Scientist: The binder covers a mostly helical face of a GYD family protein, where small alanines lie among charged side chains.

The target sequence is: MPHYISLIRYTQQGAANIKESPKRLDAAKKAAKAAKGKVHSWFLTMGKYDAVIISEFPDDETAARFLLSTGAAGNVSTQTLKAFTEDEFRKIAGSL

The starting binder sequence is: SQVEEAEEELDEAFEEFPEDIVFEFLPFMLAVMLQAAAEAPTRRERRRDRRIRRRAARRAKRRVRRSRAVSEARKRRILREVRALERQ

This is the structural model for those sequences.
């Protein structure tokens, strides 16, 4: 199942309402599960980004819809990388 | 079925979280049900799953209309998105 790495910045609104962020994350996990996806990891980060999420979804369209829904209320902005696991990378490299 | 599981996750979300947070994901979760119903392997399962999705959408729209947690403008936007999904 495809993996995604999402780099998150809180908007001014999101930072002002940061105490709601854990509830938003828990609701997001439930929404991901409904889509047969999974949030593997969430990290609060320091520096250029405020958080990092590692997730799986059945396909790119589902992942894109999920990510757009997470930003729709205006609390976060995201940049997302489609990611390959080490095992997937080894298979890709081995087929060259 | 995935539609039944998604309906259960949505119902649980309304029990566990403030409804304004759940509304952020509502169009996404209904879109999940729409896709899953279309992908069910038999005509009987597809028909059952569409009925479940329509029920979930009706209940969710009622929650949005009656909510005191979000502005009327936000309600209109959410309902427009849900109705657009129902037309697919």
């Amino acid at each position: 199942m495809p993996h995604y790495i999402s780099l998150i910045r809180y908007t001014q609104q999101g930072a002002a309402n940061i105490k709601e962020s854990p509830k938003r994350l828990d609701a997001a996990k439930k929404a991901a599960k409904a889509a047969k996806g999974k949030v593997h990891s969430w990290f609060l980060t320091m520096g250029k980004y405020d958080a990092v999420i590692i997730s799986e979804f059945p396909d790119d369209e589902t992942a894109a819809r999920f990510l757009l829904s997470t930003g729709a209320a205006g609390n976060v902005s995201t940049q997302t990388l489609k990611a390959f696991t080490e095992d997937e990378f080894r298979k890709i490299a081995g087929s060259l | 079925s995935q539609v039944e599981e998604a309906e259960e996750e949505l119902d649980e979300a309304f029990e566990e979280f403030p409804e304004d947070i759940v509304f952020e994901f509502l169009p996404f979760m209904l879109a999940v049900m729409l896709q899953a119903a279309a992908e069910a392997p038999t005509r009987r399962e597809r028909r059952r799953d569409r009925r479940i999705r329509r029920r979930a959408a009706r209940r969710a729209k009622r929650r949005v209309r009656r909510s005191r947690a979000v502005s009327e403008a936000r309600k209109r936007r959410i309902l427009r998105e849900v109705r657009a999904l129902e037309r697919q």

How do the two meet?

Colleague: The binder's first helix offers glutamates to target K30, K33 and K36. A loop crosses target K23, D26 and A27, and the second helix lays hydrophobic side chains over target A31, A35, F66 and their neighbors. All structures and binding outcomes here are computed, not measured.

Scientist: In the first trial, does the binder mutation F17L weaken or strengthen the association?

Colleague: It is predicted to strengthen it. Leucine keeps the loop's contacts with target D26, A27 and K30 and adds K23, so a branched side chain may fit here better than a flat ring. Elsewhere, binder Q2 gains a hydrogen bond to the backbone of target A34, while binder E9 loses its salt bridge to target K30. This variant becomes the parent sequence, the basis for further mutations.

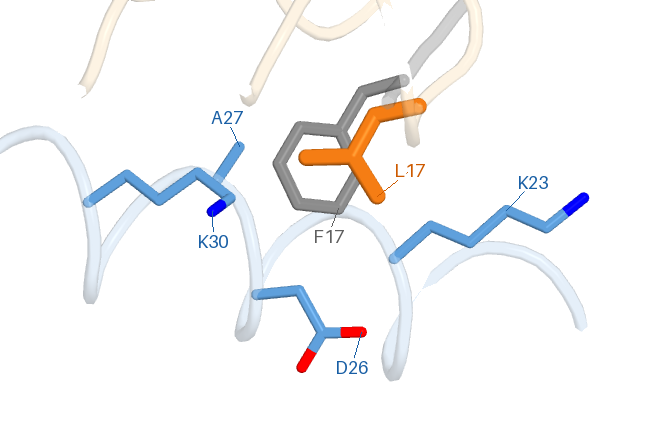
F17L beside target K23, D26, A27 and K30, with the old side chain gray, the new one orange and target residues blue. Only one of the repeated predictions is pictured each time, with dashes for its possible hydrogen bonds; a bond that most other predictions lack is treated as absent in the text.

Scientist: After P18Y/M29F, how well does this binder bind?

Colleague: Probably far less well than before. Tyrosine touches target K23, as proline did, and phenylalanine extends position 29's reach from target A31 to K30 and A34. Binder F28 picks up target S69, and binder L17 loses target K23. Those contacts don't explain so large a drop, and this trial alone cannot assign blame. The pair is dropped.

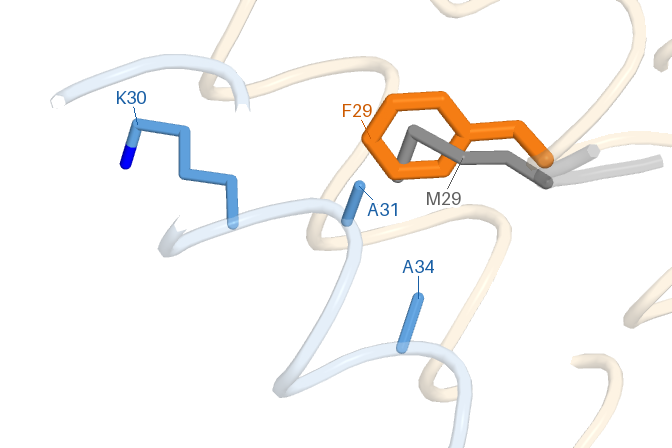
M29F with target K30, A31 and A34.

Scientist: Is binding better after L17S, or not?

Colleague: It's worse, by prediction. Leucine rests against target K23, D26, A27 and K30, whereas serine only grazes K23 and A27. A small polar side chain presumably leaves this patch uncovered, so leucine stays.

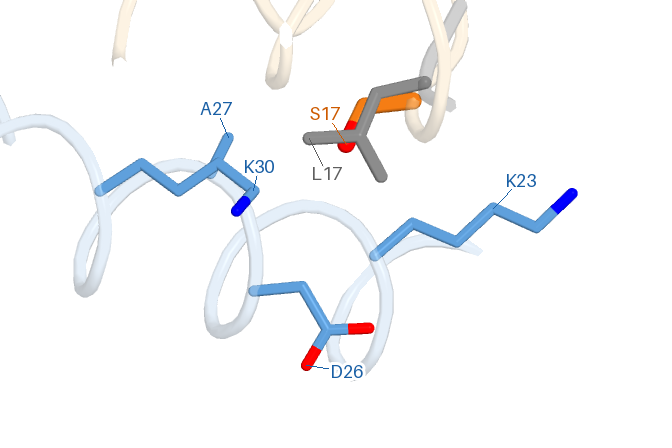
L17S with target K23, D26, A27 and K30.

Scientist: Is Q2W/I21D likely to strengthen binding?

Colleague: No, it probably weakens it. Tryptophan retains the contacts with target A34 and K36 and adds A35. Aspartate still touches target K23 and R24, but brings a negative charge close to target E20. Binder E24 also loses its salt bridge to target R24. Repulsion is a plausible cause, though neither mutation is tested alone. Both are discarded.

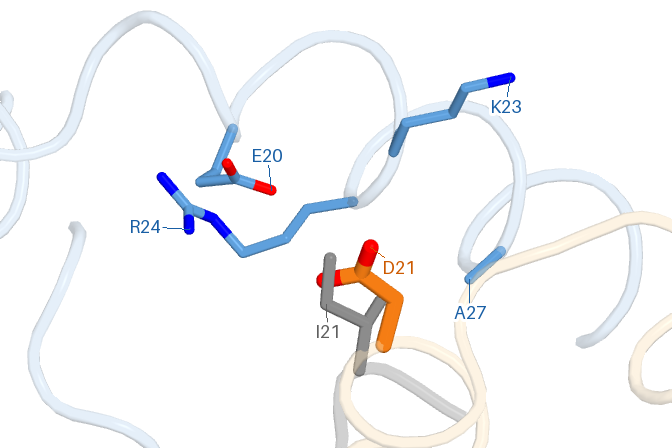
I21D with target E20, K23, R24 and A27.

Scientist: Is binding enhanced by M29F on its own?

Colleague: Yes, the prediction is that it's enhanced. Methionine touches only target A31, while phenylalanine spans K30, A31 and A34, and binder F28 gains target S69. Alanines leave a shallow nonpolar surface that a broad ring can plausibly cover well. M29F joins the parent sequence, and the result points to P18Y as the liability in the earlier pair.

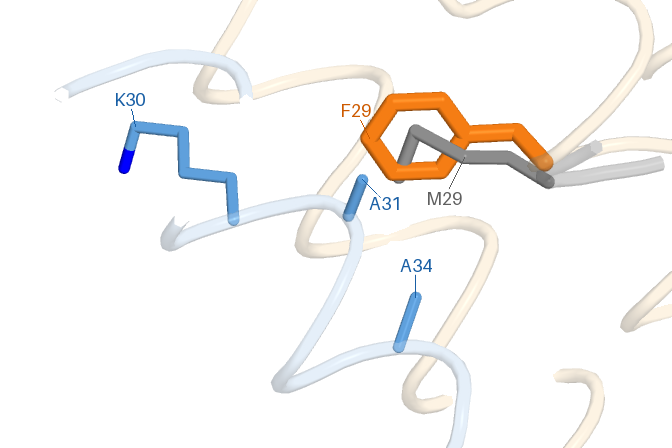
M29F on its own, with target K30, A31 and A34.

Scientist: Does E5D/F29L represent an improvement?

Colleague: No, a predicted regression. The shorter aspartate loses glutamate's salt bridge to target K36, and leucine retains only A31 of the target residues beneath the ring. Either loss could be responsible, and the parent sequence stands.

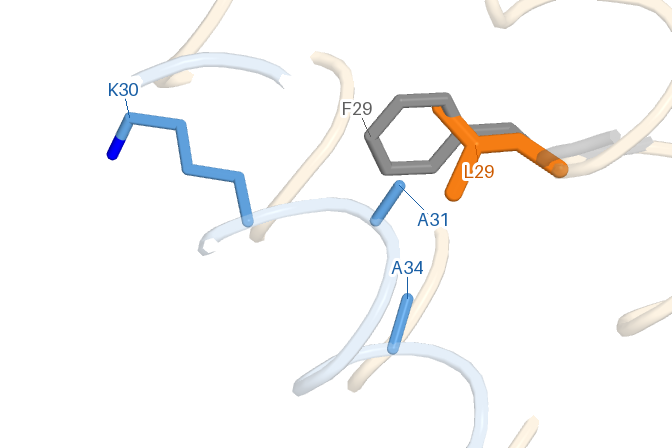
F29L with target K30, A31 and A34.

Scientist: Does Q2R weaken or strengthen the association?

Colleague: Neither, in the prediction. Glutamine lies against target K36, whereas arginine hardly reaches it, and binder A6 loses touch with target A34. These contacts at the edge seem to count for little. The mutation isn't kept.

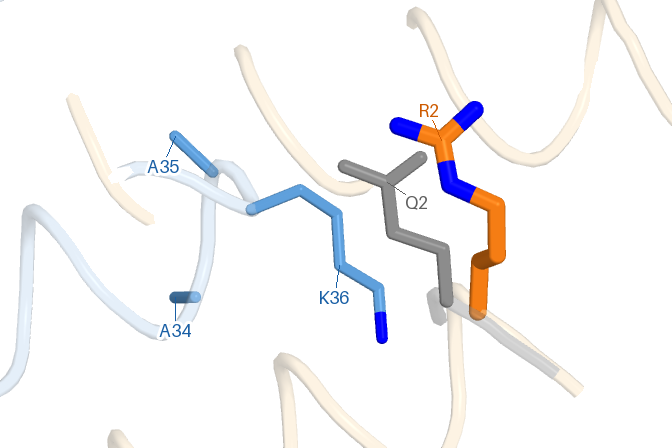
Q2R with target A34, A35 and K36.

Scientist: How well does the binder bind after F29D?

Colleague: Probably much less well. The ring's coverage of target K30, A31 and A34 shrinks to a glancing contact with A31. Aspartate forms no salt bridge with target K30 either, so it likely leaves an uncompensated charge beside a nonpolar patch. Phenylalanine stays.

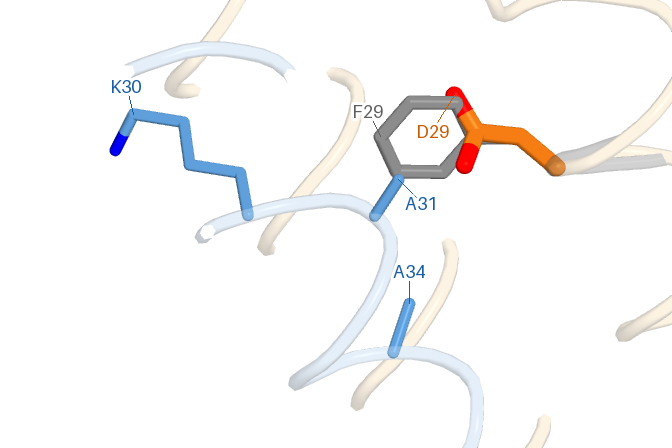
F29D with target K30, A31 and A34.

Scientist: Is binding better after F25M?

Colleague: Not better; it is predicted to be about unchanged. Phenylalanine contacts target A27, A28, A31 and T70. Methionine keeps T70 but trades the alanines for F66 and S69. The flexible chain appears to find equivalent packing on the other side of the site. The parent sequence remains as it is.

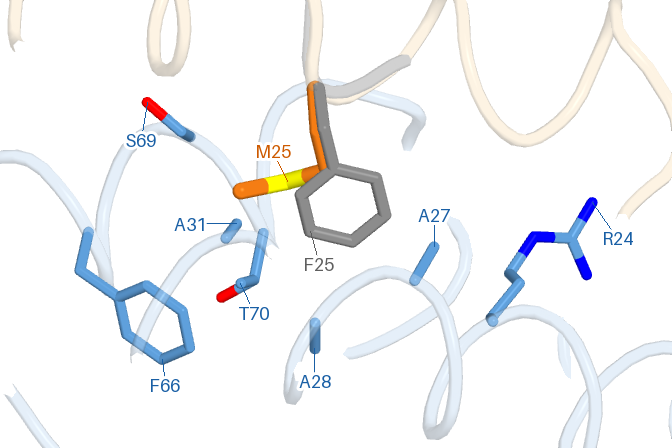
F25M with target R24, A27, A28, A31, F66, S69 and T70.

Scientist: Is P18H likely to strengthen binding?

Colleague: No, it probably weakens it greatly. Histidine keeps proline's contact with target K23 and even adds a hydrogen bond to it, so the contacts don't account for the result. Proline restricts the backbone and may hold the binder's loop in shape, which would also fit the outcome with tyrosine. It is retained.

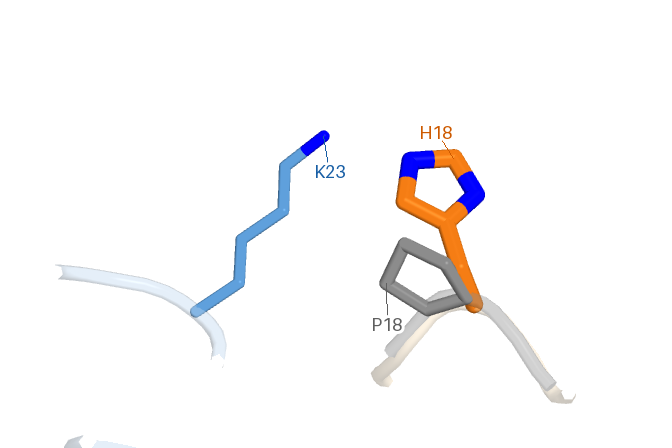
P18H with target K23.

Scientist: Does E12D enhance binding?

Colleague: No, predicted binding is essentially unaltered. Glutamate forms a salt bridge with target K30, which the shorter aspartate scarcely touches. Exposed salt bridges often contribute little, and binder E16 also pairs with that lysine, which may soften the loss. The mutation is set aside.

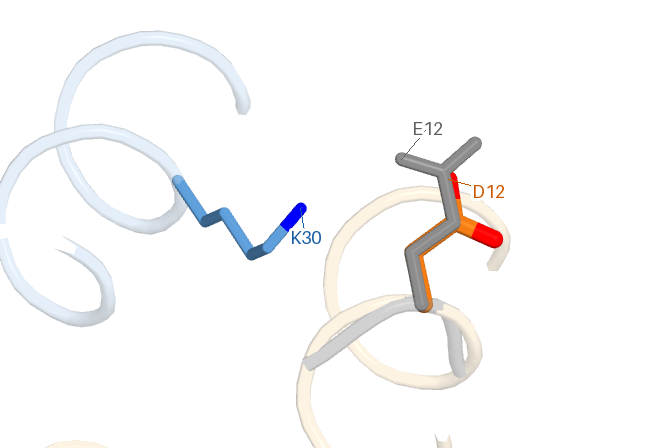
E12D with target K30.

Scientist: Is E72P an improvement?

Colleague: Binding is expected to be neither better nor worse. The position is in the binder's fourth helix, and neither residue makes a lasting contact with the target. Proline can disrupt a helix, so this says little about the binder's own stability. It isn't carried forward.

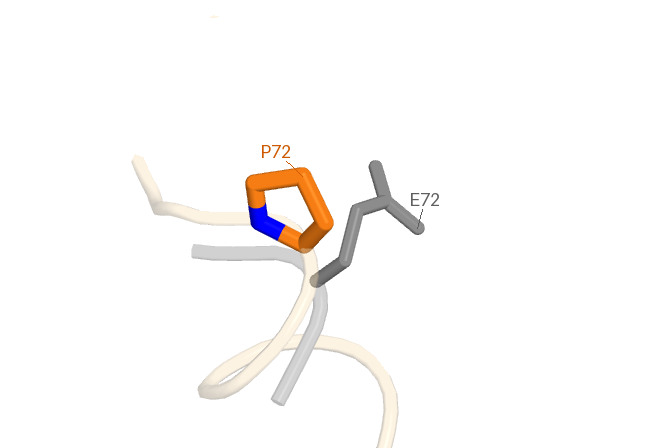
E72P, with no target residue near enough to be drawn.

Scientist: Does Q2H/F25Y weaken or strengthen the association?

Colleague: It strengthens it, according to the prediction. Histidine stays against target K36 and hydrogen bonds to the backbone of target A34, as glutamine does in some earlier models. Tyrosine keeps target A27, A28, A31 and T70, adds F66 and S69, and forms a hydrogen bond with T70, though binder F28 gives up target S69.

Tyrosine thus combines the surfaces that phenylalanine and methionine each cover. That is an appealing explanation, but the credit can't be divided between the mutations. Both enter the parent sequence.

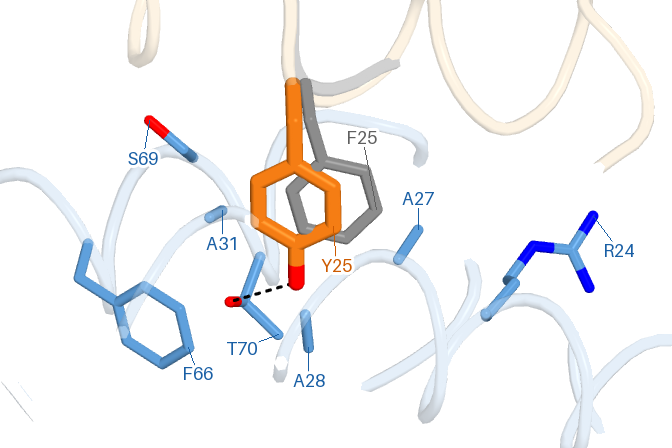
F25Y with target R24, A27, A28, A31, F66, S69 and T70.

Scientist: After E12D in this parent sequence, how well does the binder bind?

Colleague: Probably about as well as before. The salt bridge to target K30 again fades to a faint contact, and this time binder E16 settles against that lysine. The bridge looks dispensable in both backgrounds, but with nothing gained, glutamate stays.

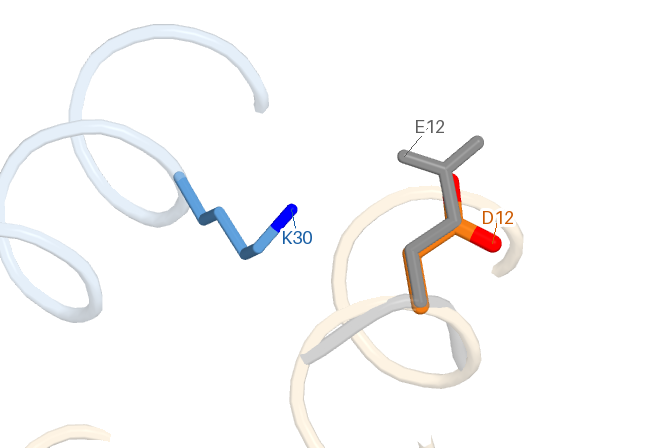
E12D in the updated parent sequence, with target K30.

Scientist: Is binding better after Q35M, or not?

Colleague: The prediction shows no real change. Glutamine, in the binder's second helix, hydrogen bonds to target R65, while methionine simply lies against it. Arginine has both a charged tip and a hydrocarbon stem, so either kind of partner may serve. Glutamine is kept.

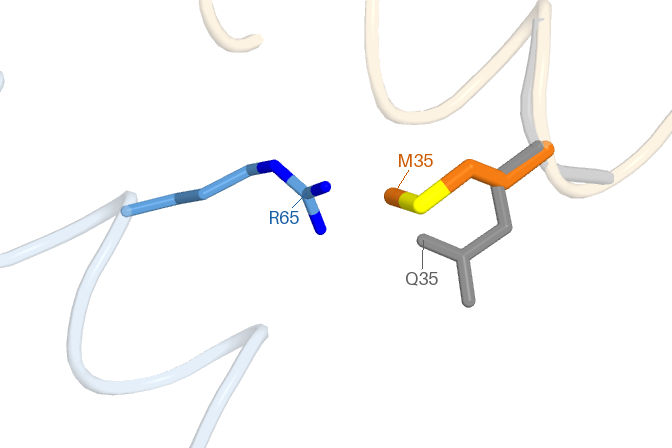
Q35M with target R65.

Scientist: Is A13Y/F29V likely to strengthen binding?

Colleague: No, it probably weakens it sharply. Alanine only brushes target K30, whereas tyrosine presses against K30 and A31 and hydrogen bonds to their backbone. Valine keeps target A31 and A34 but loses K30. Tyrosine may crowd the site, or valine, a smaller residue and a poor helix former, may be an inadequate substitute for the ring. The trial doesn't separate these possibilities, and the pair is dropped.

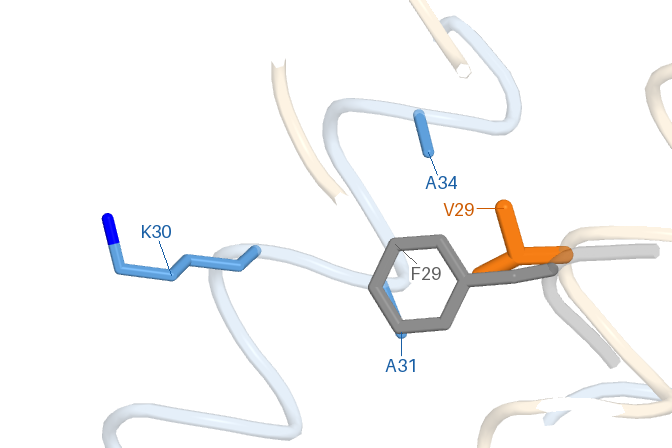
F29V with target K30, A31 and A34.

Scientist: Which design comes out best overall?

Colleague: The one carrying Q2H/F17L/F25Y/M29F. It is predicted to bind far better than the starting design, and its interface is modelled with confidence.

Its sequence is: SHVEEAEEELDEAFEELPEDIVFEYLPFFLAVMLQAAAEAPTRRERRRDRRIRRRAARRAKRRVRRSRAVSEARKRRILREVRALERQ

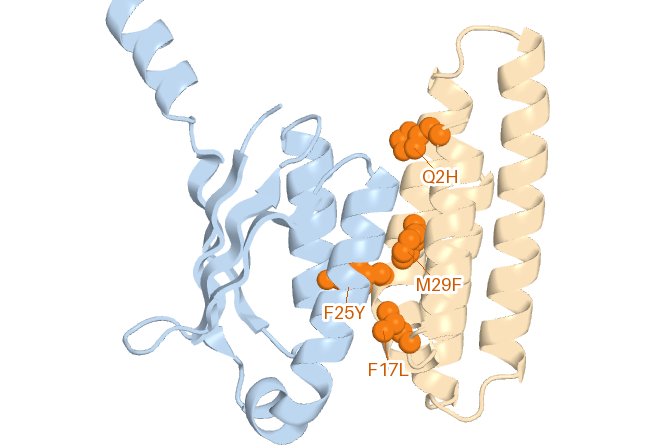
The final complex, with the target pale blue, the binder pale orange and the side chains that differ from the start as orange spheres.

Scientist: So what does this target want from a binder?

Colleague: The predictions favor broad hydrophobic coverage of its alanine-rich helix. That means phenylalanine at binder position 29, over target K30, A31 and A34, and leucine at 17, over target D26, A27 and K30. Position 25 accepts large, mostly nonpolar side chains, and the best design has tyrosine there, bonded to target T70, together with histidine at 2. Binder F28 and V32 extend the covered patch, though neither is varied.

In the loop, the predictions favor proline at binder position 18. Around the rim, the best design keeps binder E5, E9, E16 and E24 paired with target K36, K33, K30 and R24, respectively, while binder positions 12 and 35 tolerate the substitutions tried.

They disfavor serine at binder position 17, aspartate at 29 and histidine or tyrosine in place of P18. On evidence from paired mutations only, they also caution against smaller hydrophobic residues at 29 and an acid at 21, near target E20. An extra hydrogen bond is no guarantee of better predicted binding.